# Editing a minibinder against a Pseudoteredinibacter CBS domain protein

The target is a CBS domain-containing protein from Pseudoteredinibacter.

Target sequence: MELAVKSLTIADFMDHDPHAIPHTANIREAVDSLLSAGVLGAPVVDEQQQVVGFVSEHDCMKDMLNGSFYQEAPLRVTSVMFSNPVTVDPGTSIIELAEVMMSGKPKNYPVVKNGKLIGLISRKHVLKALLESH

Starting binder: HEEEEEEEDEYQPENIANEEERKELIKMIKIAIKELKKEIKALKKAGGSEENEKRIKILEKILNILESFLKDLLAQ

Co-folded model of the target and the binder:
């Protein structure tokens, strides 16, 4: 049982159906997409499902002060997103990720396999994994 | 600041749906911390086998992680 905790992987606990924003979206479409999915942020992907960024409602709403959100041609999501999100492999251990989260800034990690988005793991998923395993 | 720190300072939302979920997680973490401390104490009393020492180290690592996450959740 104790060895099982060490062997628990991201794939075991990640969100397997992660919401994603197409890189062609504008900030209005991105906010609508996030609200419809009930999430505060999501990976941004290209046509090949490669992760090109991570965007939140907060990122999109920073432009409201400039008025770009309500204009005829709002900015593209790629103008406001995190452009170099840290991604993880599905085989990475939960413990290793938890240690990174203790020292790192990202709370949300797109899970990538063969260059493509396959999931999303956040601090909540890691917490639940640790709590359920002991 | 010559434009390199924006990516490290970008907001990253906590994926916790609401205050009720946050409070439930805090409660569960506190219970788990108590159980881990009890188990570690029992293993130390059971003796110094190599297997027990390995289990203690793993459980202490998990305990440290949970205590860190609890501190962060309480600070919100």
């Amino acid at each position: 049982m104790e060895l099982a905790v060490k062997s628990l992987t991201i794939a075991d606990f990640m969100d397997h159906d992660p919401h994603a924003i197409p890189h062609t979206a504008n900030i209005r479409e991105a906010v609508d997409s996030l609200l419809s999915a009930g999430v505060l942020g999501a990976p941004v992907v290209d046509e090949q499902q490669q992760v090109v960024g991570f965007v939140s409602e907060h990122d999109c709403m920073k432009d409201m002060l400039n008025g770009s959100f309500y204009q005829e041609a709002p900015l593209r999501v790629t103008s406001v997103m995190f452009s170099n999100p840290v991604t993880v492999d599905p085989g990475t251990s939960i413990i290793e990720l938890a240690e990174v989260m203790m020292s790192g800034k990202p709370k949300n990690y797109p899970v990538v396999k063969n260059g493509k988005l396959i999931g999303l793991i956040s601090r909540k998923h890691v917490l639940k994994a640790l709590l359920e395993s002991h | 600041h010559e434009e390199e720190e924006e990516e490290e300072d970008e907001y990253q939302p906590e994926n916790i749906a609401n205050e009720e979920e946050r409070k439930e997680l805090i409660k569960m973490i506190k219970i788990a911390i108590k159980e881990l401390k009890k188990e570690i104490k029992a293993l130390k009393k059971a003796g110094g086998s190599e297997e027990n020492e390995k289990r203690i180290k793993i459980l202490e690592k998990i305990l440290n992680i949970l205590e860190s996450f609890l501190k962060d959740l309480l600070a919100q």

Every structure and outcome here is a computer prediction, with nothing measured at the bench.

## 1. What does M28R do?

Prediction: M28R ranks better than the starting design and becomes the baseline. In the binder's second helix, Arg28 lies against target Leu131 just as methionine did. Its long stem may preserve the nonpolar contact while its charged tip suits the solvent. Contacts also shift in the binder's loop, where Gln12 gains a hydrogen bond to the backbone of target Val86, so the benefit may not be local.

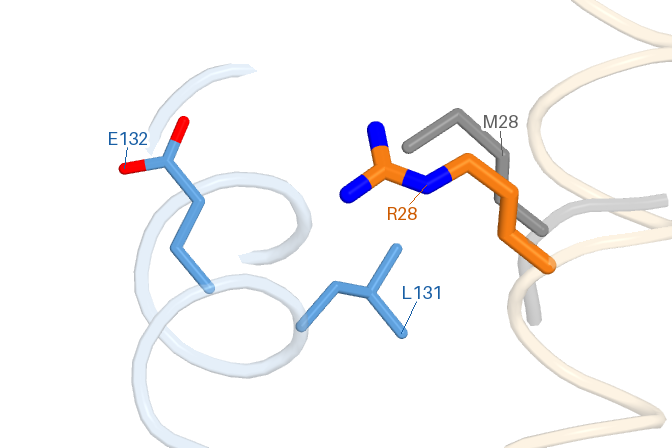
M28R beside target Leu131 and Glu132, with the old side chain in gray, the new one in orange and target residues in blue. Throughout, dashed lines are the polar contacts of just the one model drawn; a bond that most other predictions lack is treated as absent in the text.

## 2. How does F69M fare?

Prediction: F69M underperforms badly in silico and is dropped. Phe69, in the binder's third helix, nestles among target Ala98, Met101, Arg123 and Leu127. With methionine there, the binder cannot be placed reliably. A slim, flexible chain probably fills this site less well than a broad ring.

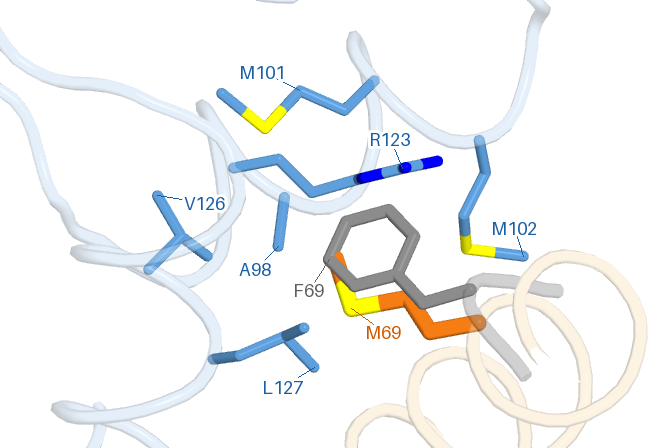
F69M among target Ala98, Met101, Arg123 and Leu127.

## 3. What comes of E7I + Q12M?

Prediction: E7I + Q12M is predicted to be neutral, and the baseline stays. Binder position 7, in the first helix, has no lasting target contact either way. In the loop, Met12 gives up glutamine's hydrogen bonds but still touches target Phe54, Pro85 and Pro106, suggesting that nonpolar contact can stand in for those bonds.

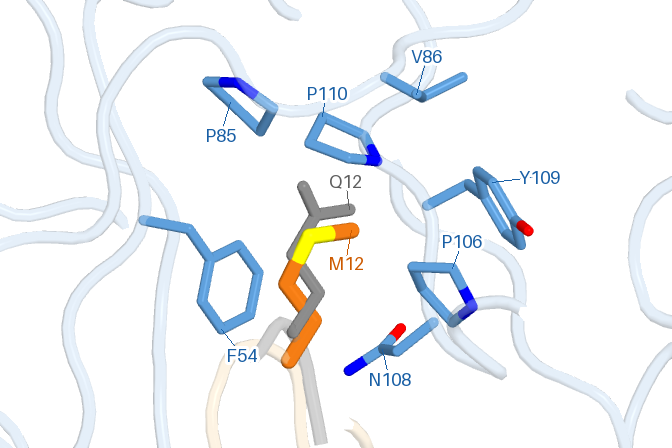
Q12M near target Phe54, Pro85, Pro106 and Asn108.

## 4. Where does E8N + E14M + I29V + I58V rank?

Prediction: This mutant ranks worse and is set aside. Replacing Glu14 in the binder's loop removes a salt bridge to target Arg123 and a hydrogen bond to the backbone of target Lys124, and the binder shifts. Its Val29 keeps isoleucine's partners, Asn8 reaches target Pro106, and Val58 grazes target Ile95. The lost charge pair is a plausible cause, though no edit is isolated.

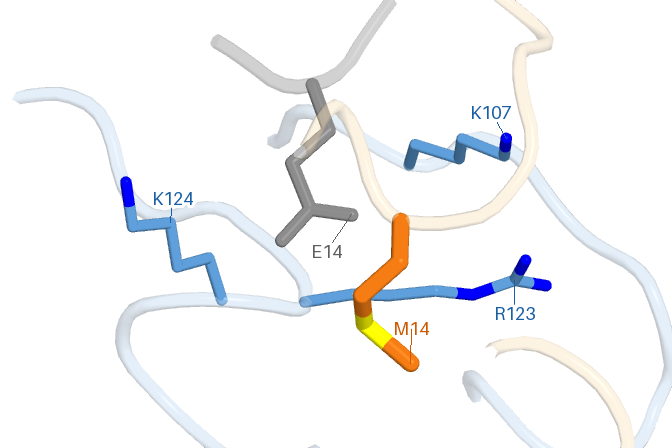
E14M near target Lys107, Arg123 and Lys124, with the old binder overlaid on the new pose.

## 5. What happens with I29P + E35R + F69R + Q76F?

Prediction: Predicted binding is far weaker, so none of these edits is kept. No dependable pose emerges. Proline may disrupt the binder's second helix where Ile29 met target Leu127 and Leu131, and Arg69 brings charge to a largely nonpolar site. Binder positions 35 and 76 had little or no contact to lose, but the blame cannot be apportioned.

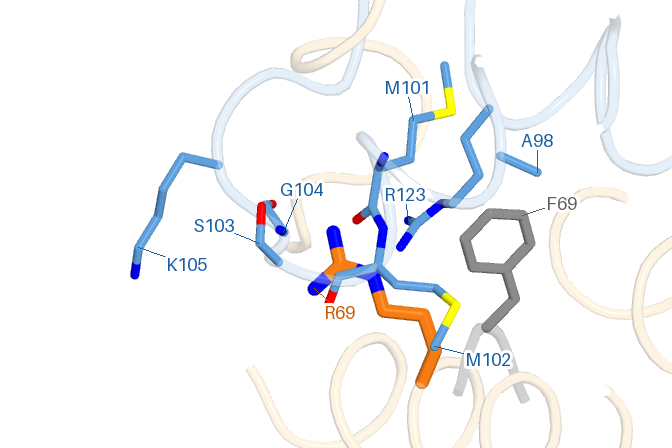
F69R near target Ala98, Met101 and Arg123, with the mutant overlaid on the earlier pose.

## 6. Does R55I change anything?

Prediction: R55I is predicted to weaken binding and is discarded. Arg55, in the binder's third helix, has no regular partner, whereas isoleucine reaches target Leu3. Meanwhile, binder Gln12 loses hydrogen bonds to target Val86 and Asn108. The new contact may come at the cost of how the loop sits.

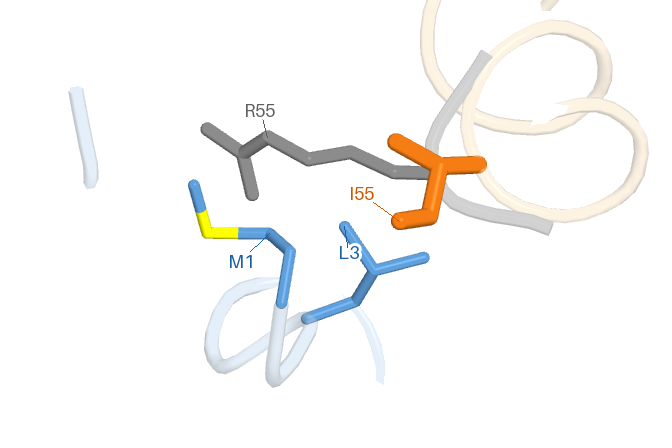
R55I beside target Met1 and Leu3.

## 7. What is the effect of E14Y?

Prediction: E14Y is predicted to be strongly deleterious, leaving the baseline in place. The binder no longer finds a convincing position. Tyrosine is bulky and uncharged, so it cannot reproduce glutamate's salt bridge to target Arg123. This lone edit suggests that Glu14 helps anchor the binder's loop.

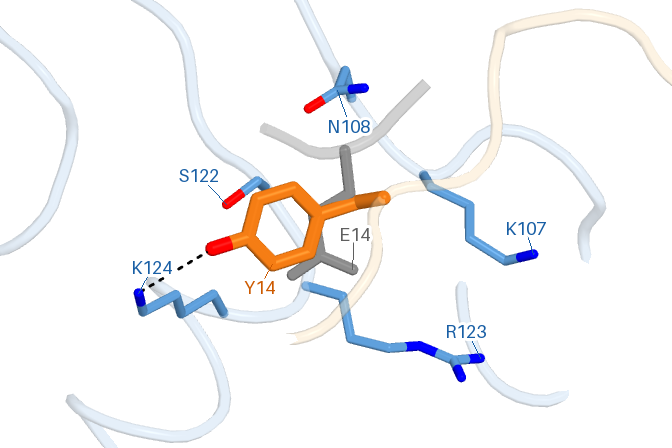
E14Y near target Lys107, Arg123 and Lys124.

## 8. How does E7A compare?

Prediction: E7A ranks about level with the baseline and is not adopted. Neither glutamate nor alanine at this first-helix position holds a target contact, which fits the lack of effect.

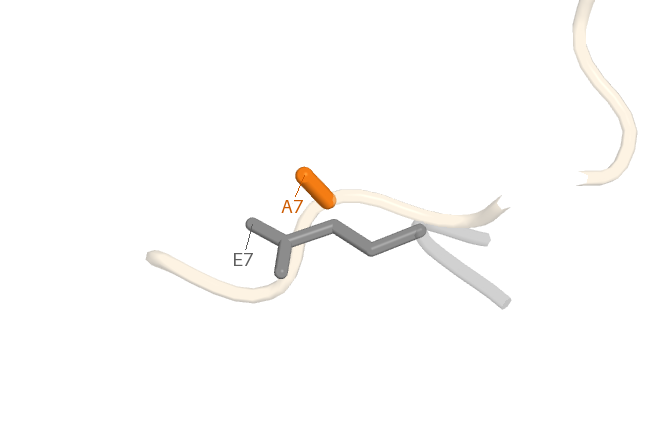
E7A, with no target residue near enough to draw.

## 9. What does E5R + A32L do?

Prediction: E5R + A32L underperforms in silico and is left behind. Binder position 5 loses a faint contact with target Lys62, which arginine might repel. In the second helix, Leu32 meets target Leu131 more fully than alanine did, but binder Lys61 loses touch with target Ile95. Either charge or added bulk could be responsible.

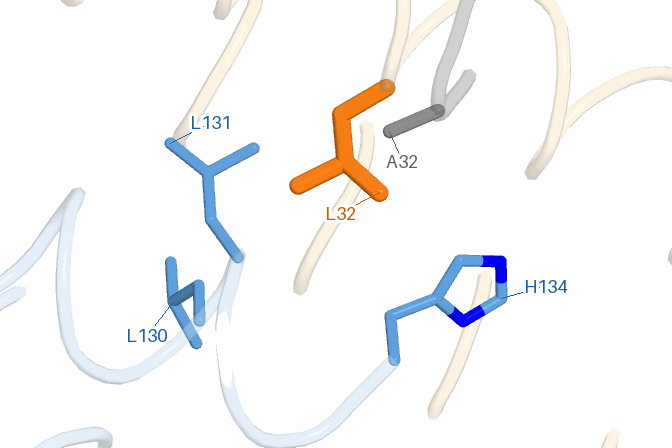
A32L beside target Leu130, Leu131 and His134.

## 10. How does E14F + E21K + I65M + L73K fare?

Prediction: The mutant ranks far worse and is rejected. Its placement on the target is uncertain. In the baseline, binder Glu14 and Glu21 form salt bridges with target Arg123 and Lys124; the edits remove both acids and add lysines near this positive patch. That mismatch is a likely cause, though replacing binder Ile65, which rests on target Ala98 and Met102, may contribute.

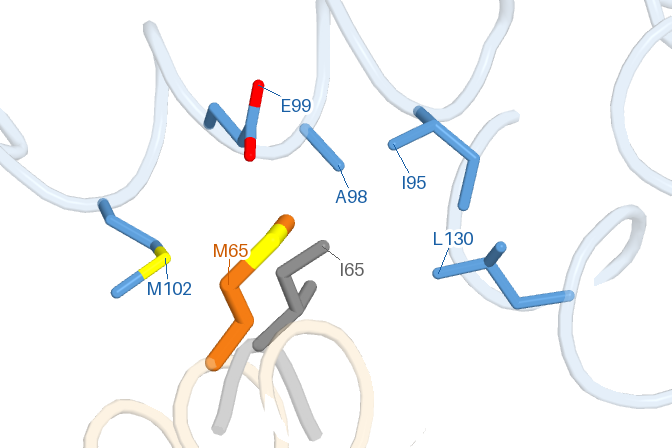
I65M near target Ile95, Ala98 and Met102, with the mutant overlaid on the earlier pose.

## 11. What comes of E7S + D9A + E14F + L73S?

Prediction: Predicted binding is weaker, and the baseline holds. The binder shifts, and its Phe14 finds no partner to replace target Arg123. Binder position 73 loses light contact with target Arg123 and Leu127, position 9 brushes target Pro106 instead of Lys105, and position 7 stays free. A pose is thus possible without Glu14, but losing that acid again accompanies a setback.

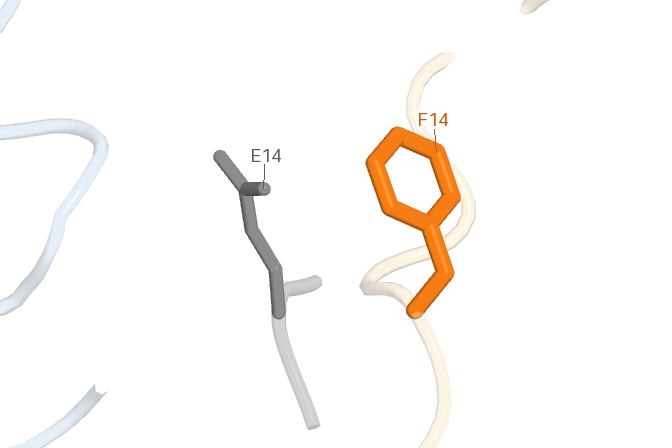
E14F, with the old binder overlaid on the new pose and no target residue near enough to draw.

## 12. Does E3A change anything?

Prediction: E3A is predicted to be neutral and is not carried forward. This position near the binder's N-terminus has no settled target contact before or after. Binder Ile58 picks up target Lys6, without evident benefit.

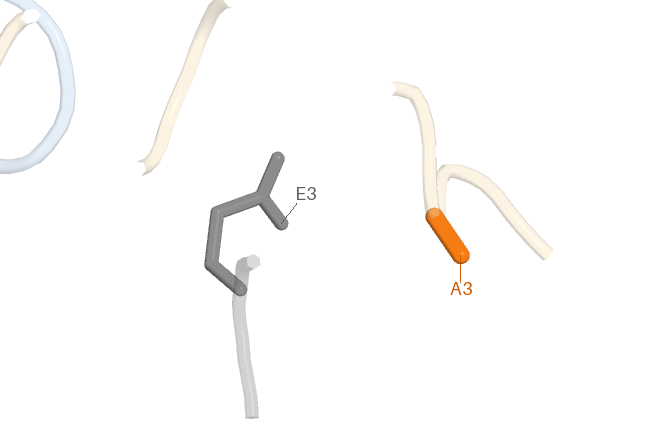
E3A, with the old binder overlaid on the new pose and no target residue in drawing range.

## 13. Where does E7D + Q12R + E14R + I58L rank?

Prediction: It ranks far below the baseline and is dropped. The mutant has no trustworthy pose. Binder positions 7 and 58 had no stable contacts, so suspicion falls on the loop. There, Arg14 turns attraction to target Arg123 into likely repulsion, while Arg12 adds positive charge near target Lys107.

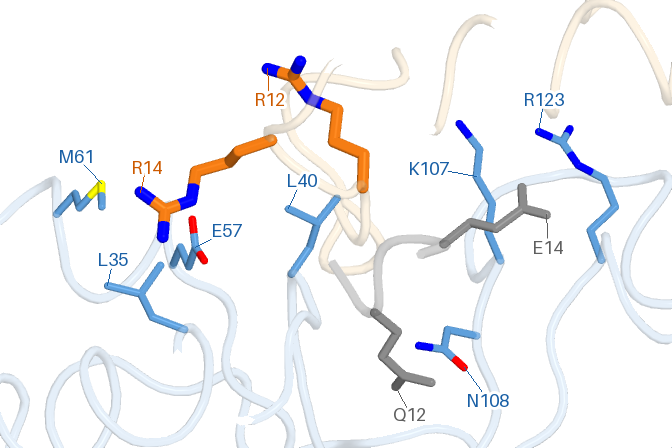
Q12R + E14R near target Lys107, Asn108 and Arg123, with the mutant overlaid on the earlier pose.

## 14. What happens with R55Q + K61R?

Prediction: R55Q + K61R outperforms the baseline in silico, and both third-helix edits join M28R. Binder Arg61 preserves lysine's salt bridge to target Glu99, despite lying near the like-charged target Lys6, and binder Ile65 now touches Glu99 too. Position 55 remains unpaired. Arginine's broad charged tip may suit the acid better, but the contacts do not settle which edit helps.

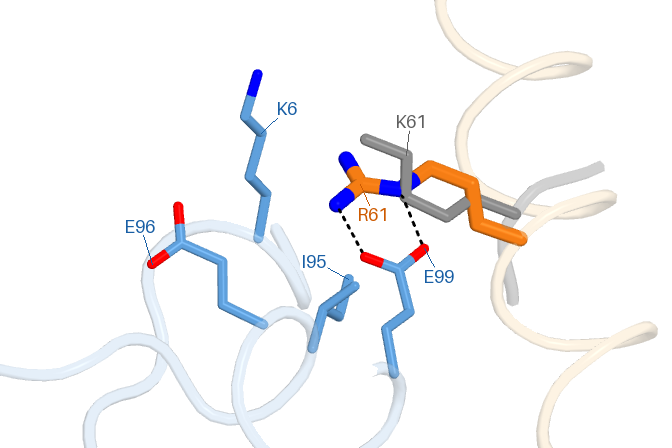
K61R among target Lys6, Ile95, Glu96 and Glu99.

## 15. What is the effect of Q12F + I29M + E39N + Q76M?

Prediction: The combination is predicted to strengthen binding and becomes the baseline. Binder Phe12 gives up glutamine's hydrogen bonds and lies against target Phe54 and Asn108, plausibly a favorable meeting of aromatic rings. Binder Met29 spans target Leu127 and Leu131, where Ile29 in the previous baseline reached only Leu127.

Binder positions 39 and 76 lose only glancing contacts. Elsewhere, binder Glu21 gains a salt bridge to target Lys128, and binder Ala32 meets target His134. Better nonpolar fit is a reasonable reading, but the credit belongs to the set.

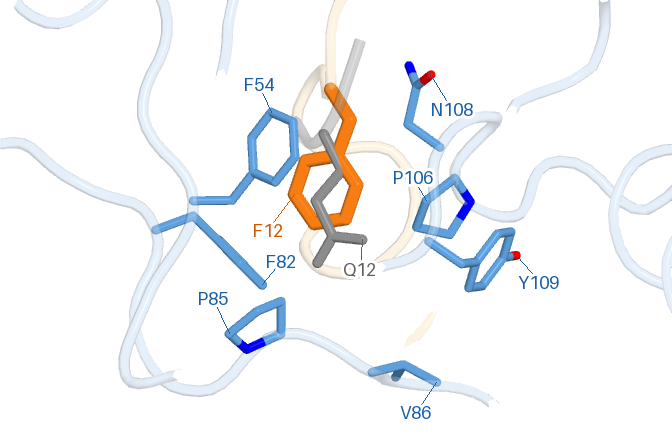
Q12F near target Phe54, Phe82, Pro106 and Asn108.

## 16. How does E8D + E10L + I58F + F69Y compare?

Prediction: Predicted binding is much weaker, so these edits are discarded. Binder Leu10 adds target Pro106 to its contact with Phe82, binder Phe58 adds target Val5 alongside Lys6, and position 8 stays unengaged. Binder Tyr69 hydrogen-bonds to the backbone of target Ala98 but loses target Met101.

Binder Ala32, Arg61 and Ile62 also part from target His134, Ile95 and Val5, respectively. The larger side chains may keep the helices from seating closely, though no single culprit is established.

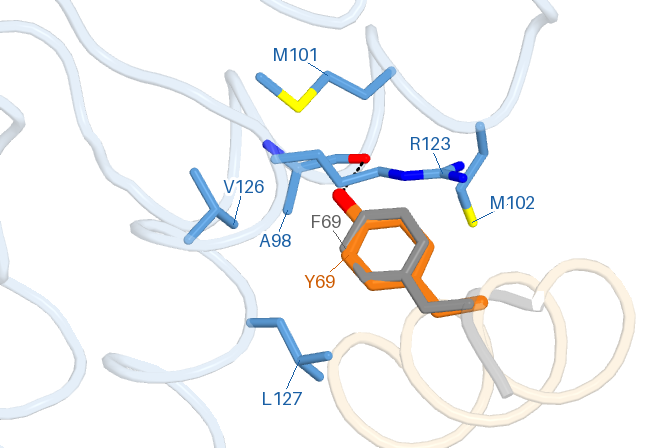
F69Y among target Ala98, Met101, Arg123 and Leu127.

## 17. What does Y11Q + I58L do?

Prediction: Y11Q + I58L leaves predicted binding essentially unchanged and is not kept. In the binder's loop, Gln11 reaches target Phe82, whereas tyrosine had no consistent partner. Binder Leu58 touches target Lys6 as isoleucine did, and binder Arg61 loses target Ile95. These small changes may cancel.

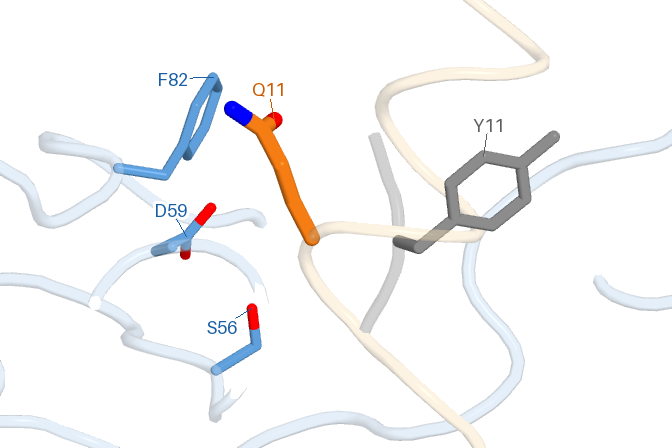
Y11Q near target Ser56, Asp59 and Phe82.

## What does this target want from a binder?

The best design is mutant 15, carrying Q12F + M28R + I29M + E39N + R55Q + K61R + Q76M. It ranks far better than the start, and its interface is predicted with confidence.

Final binder: HEEEEEEEDEYFPENIANEEERKELIKRMKIAIKELKKNIKALKKAGGSEENEKQIKILERILNILESFLKDLLAM

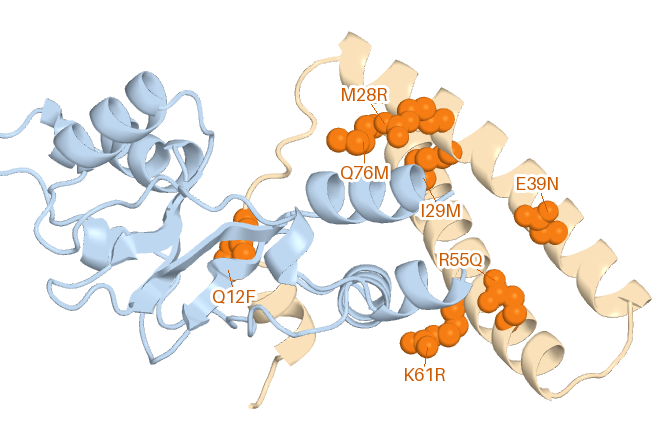
The final complex, with the target in pale blue, the binder in pale orange and side chains that differ from the start as orange spheres.

The predictions favor a nonpolar face built from the binder's second and third helices. Binder Phe69 sits among target Ala98, Met101, Arg123 and Leu127, while binder Ile62, Ile65 and Leu66 together cover target Ile95, Met102 and Leu130. Binder Leu25, Arg28 and Met29 supply hydrocarbon surface for target Leu127 and Leu131. In the loop, position 12 accepts a nonpolar side chain against target Phe54, with phenylalanine in the best combination.

Around that face, the predictions favor complementary charges: acids at binder positions 14 and 72 for target Arg123, an acid at 21 for target Lys124 and Lys128, and a basic residue at 61 for target Glu99.

They argue against replacing binder Phe69 or Glu14, since every mutant that does so ranks lower. More tentatively, they discourage positive charge near the target's basic patch, proline in a contact helix, and extra bulk that gains a local contact while loosening others. Binder positions 3 and 7 appear tolerant, but the edits tried there bring no predicted gain.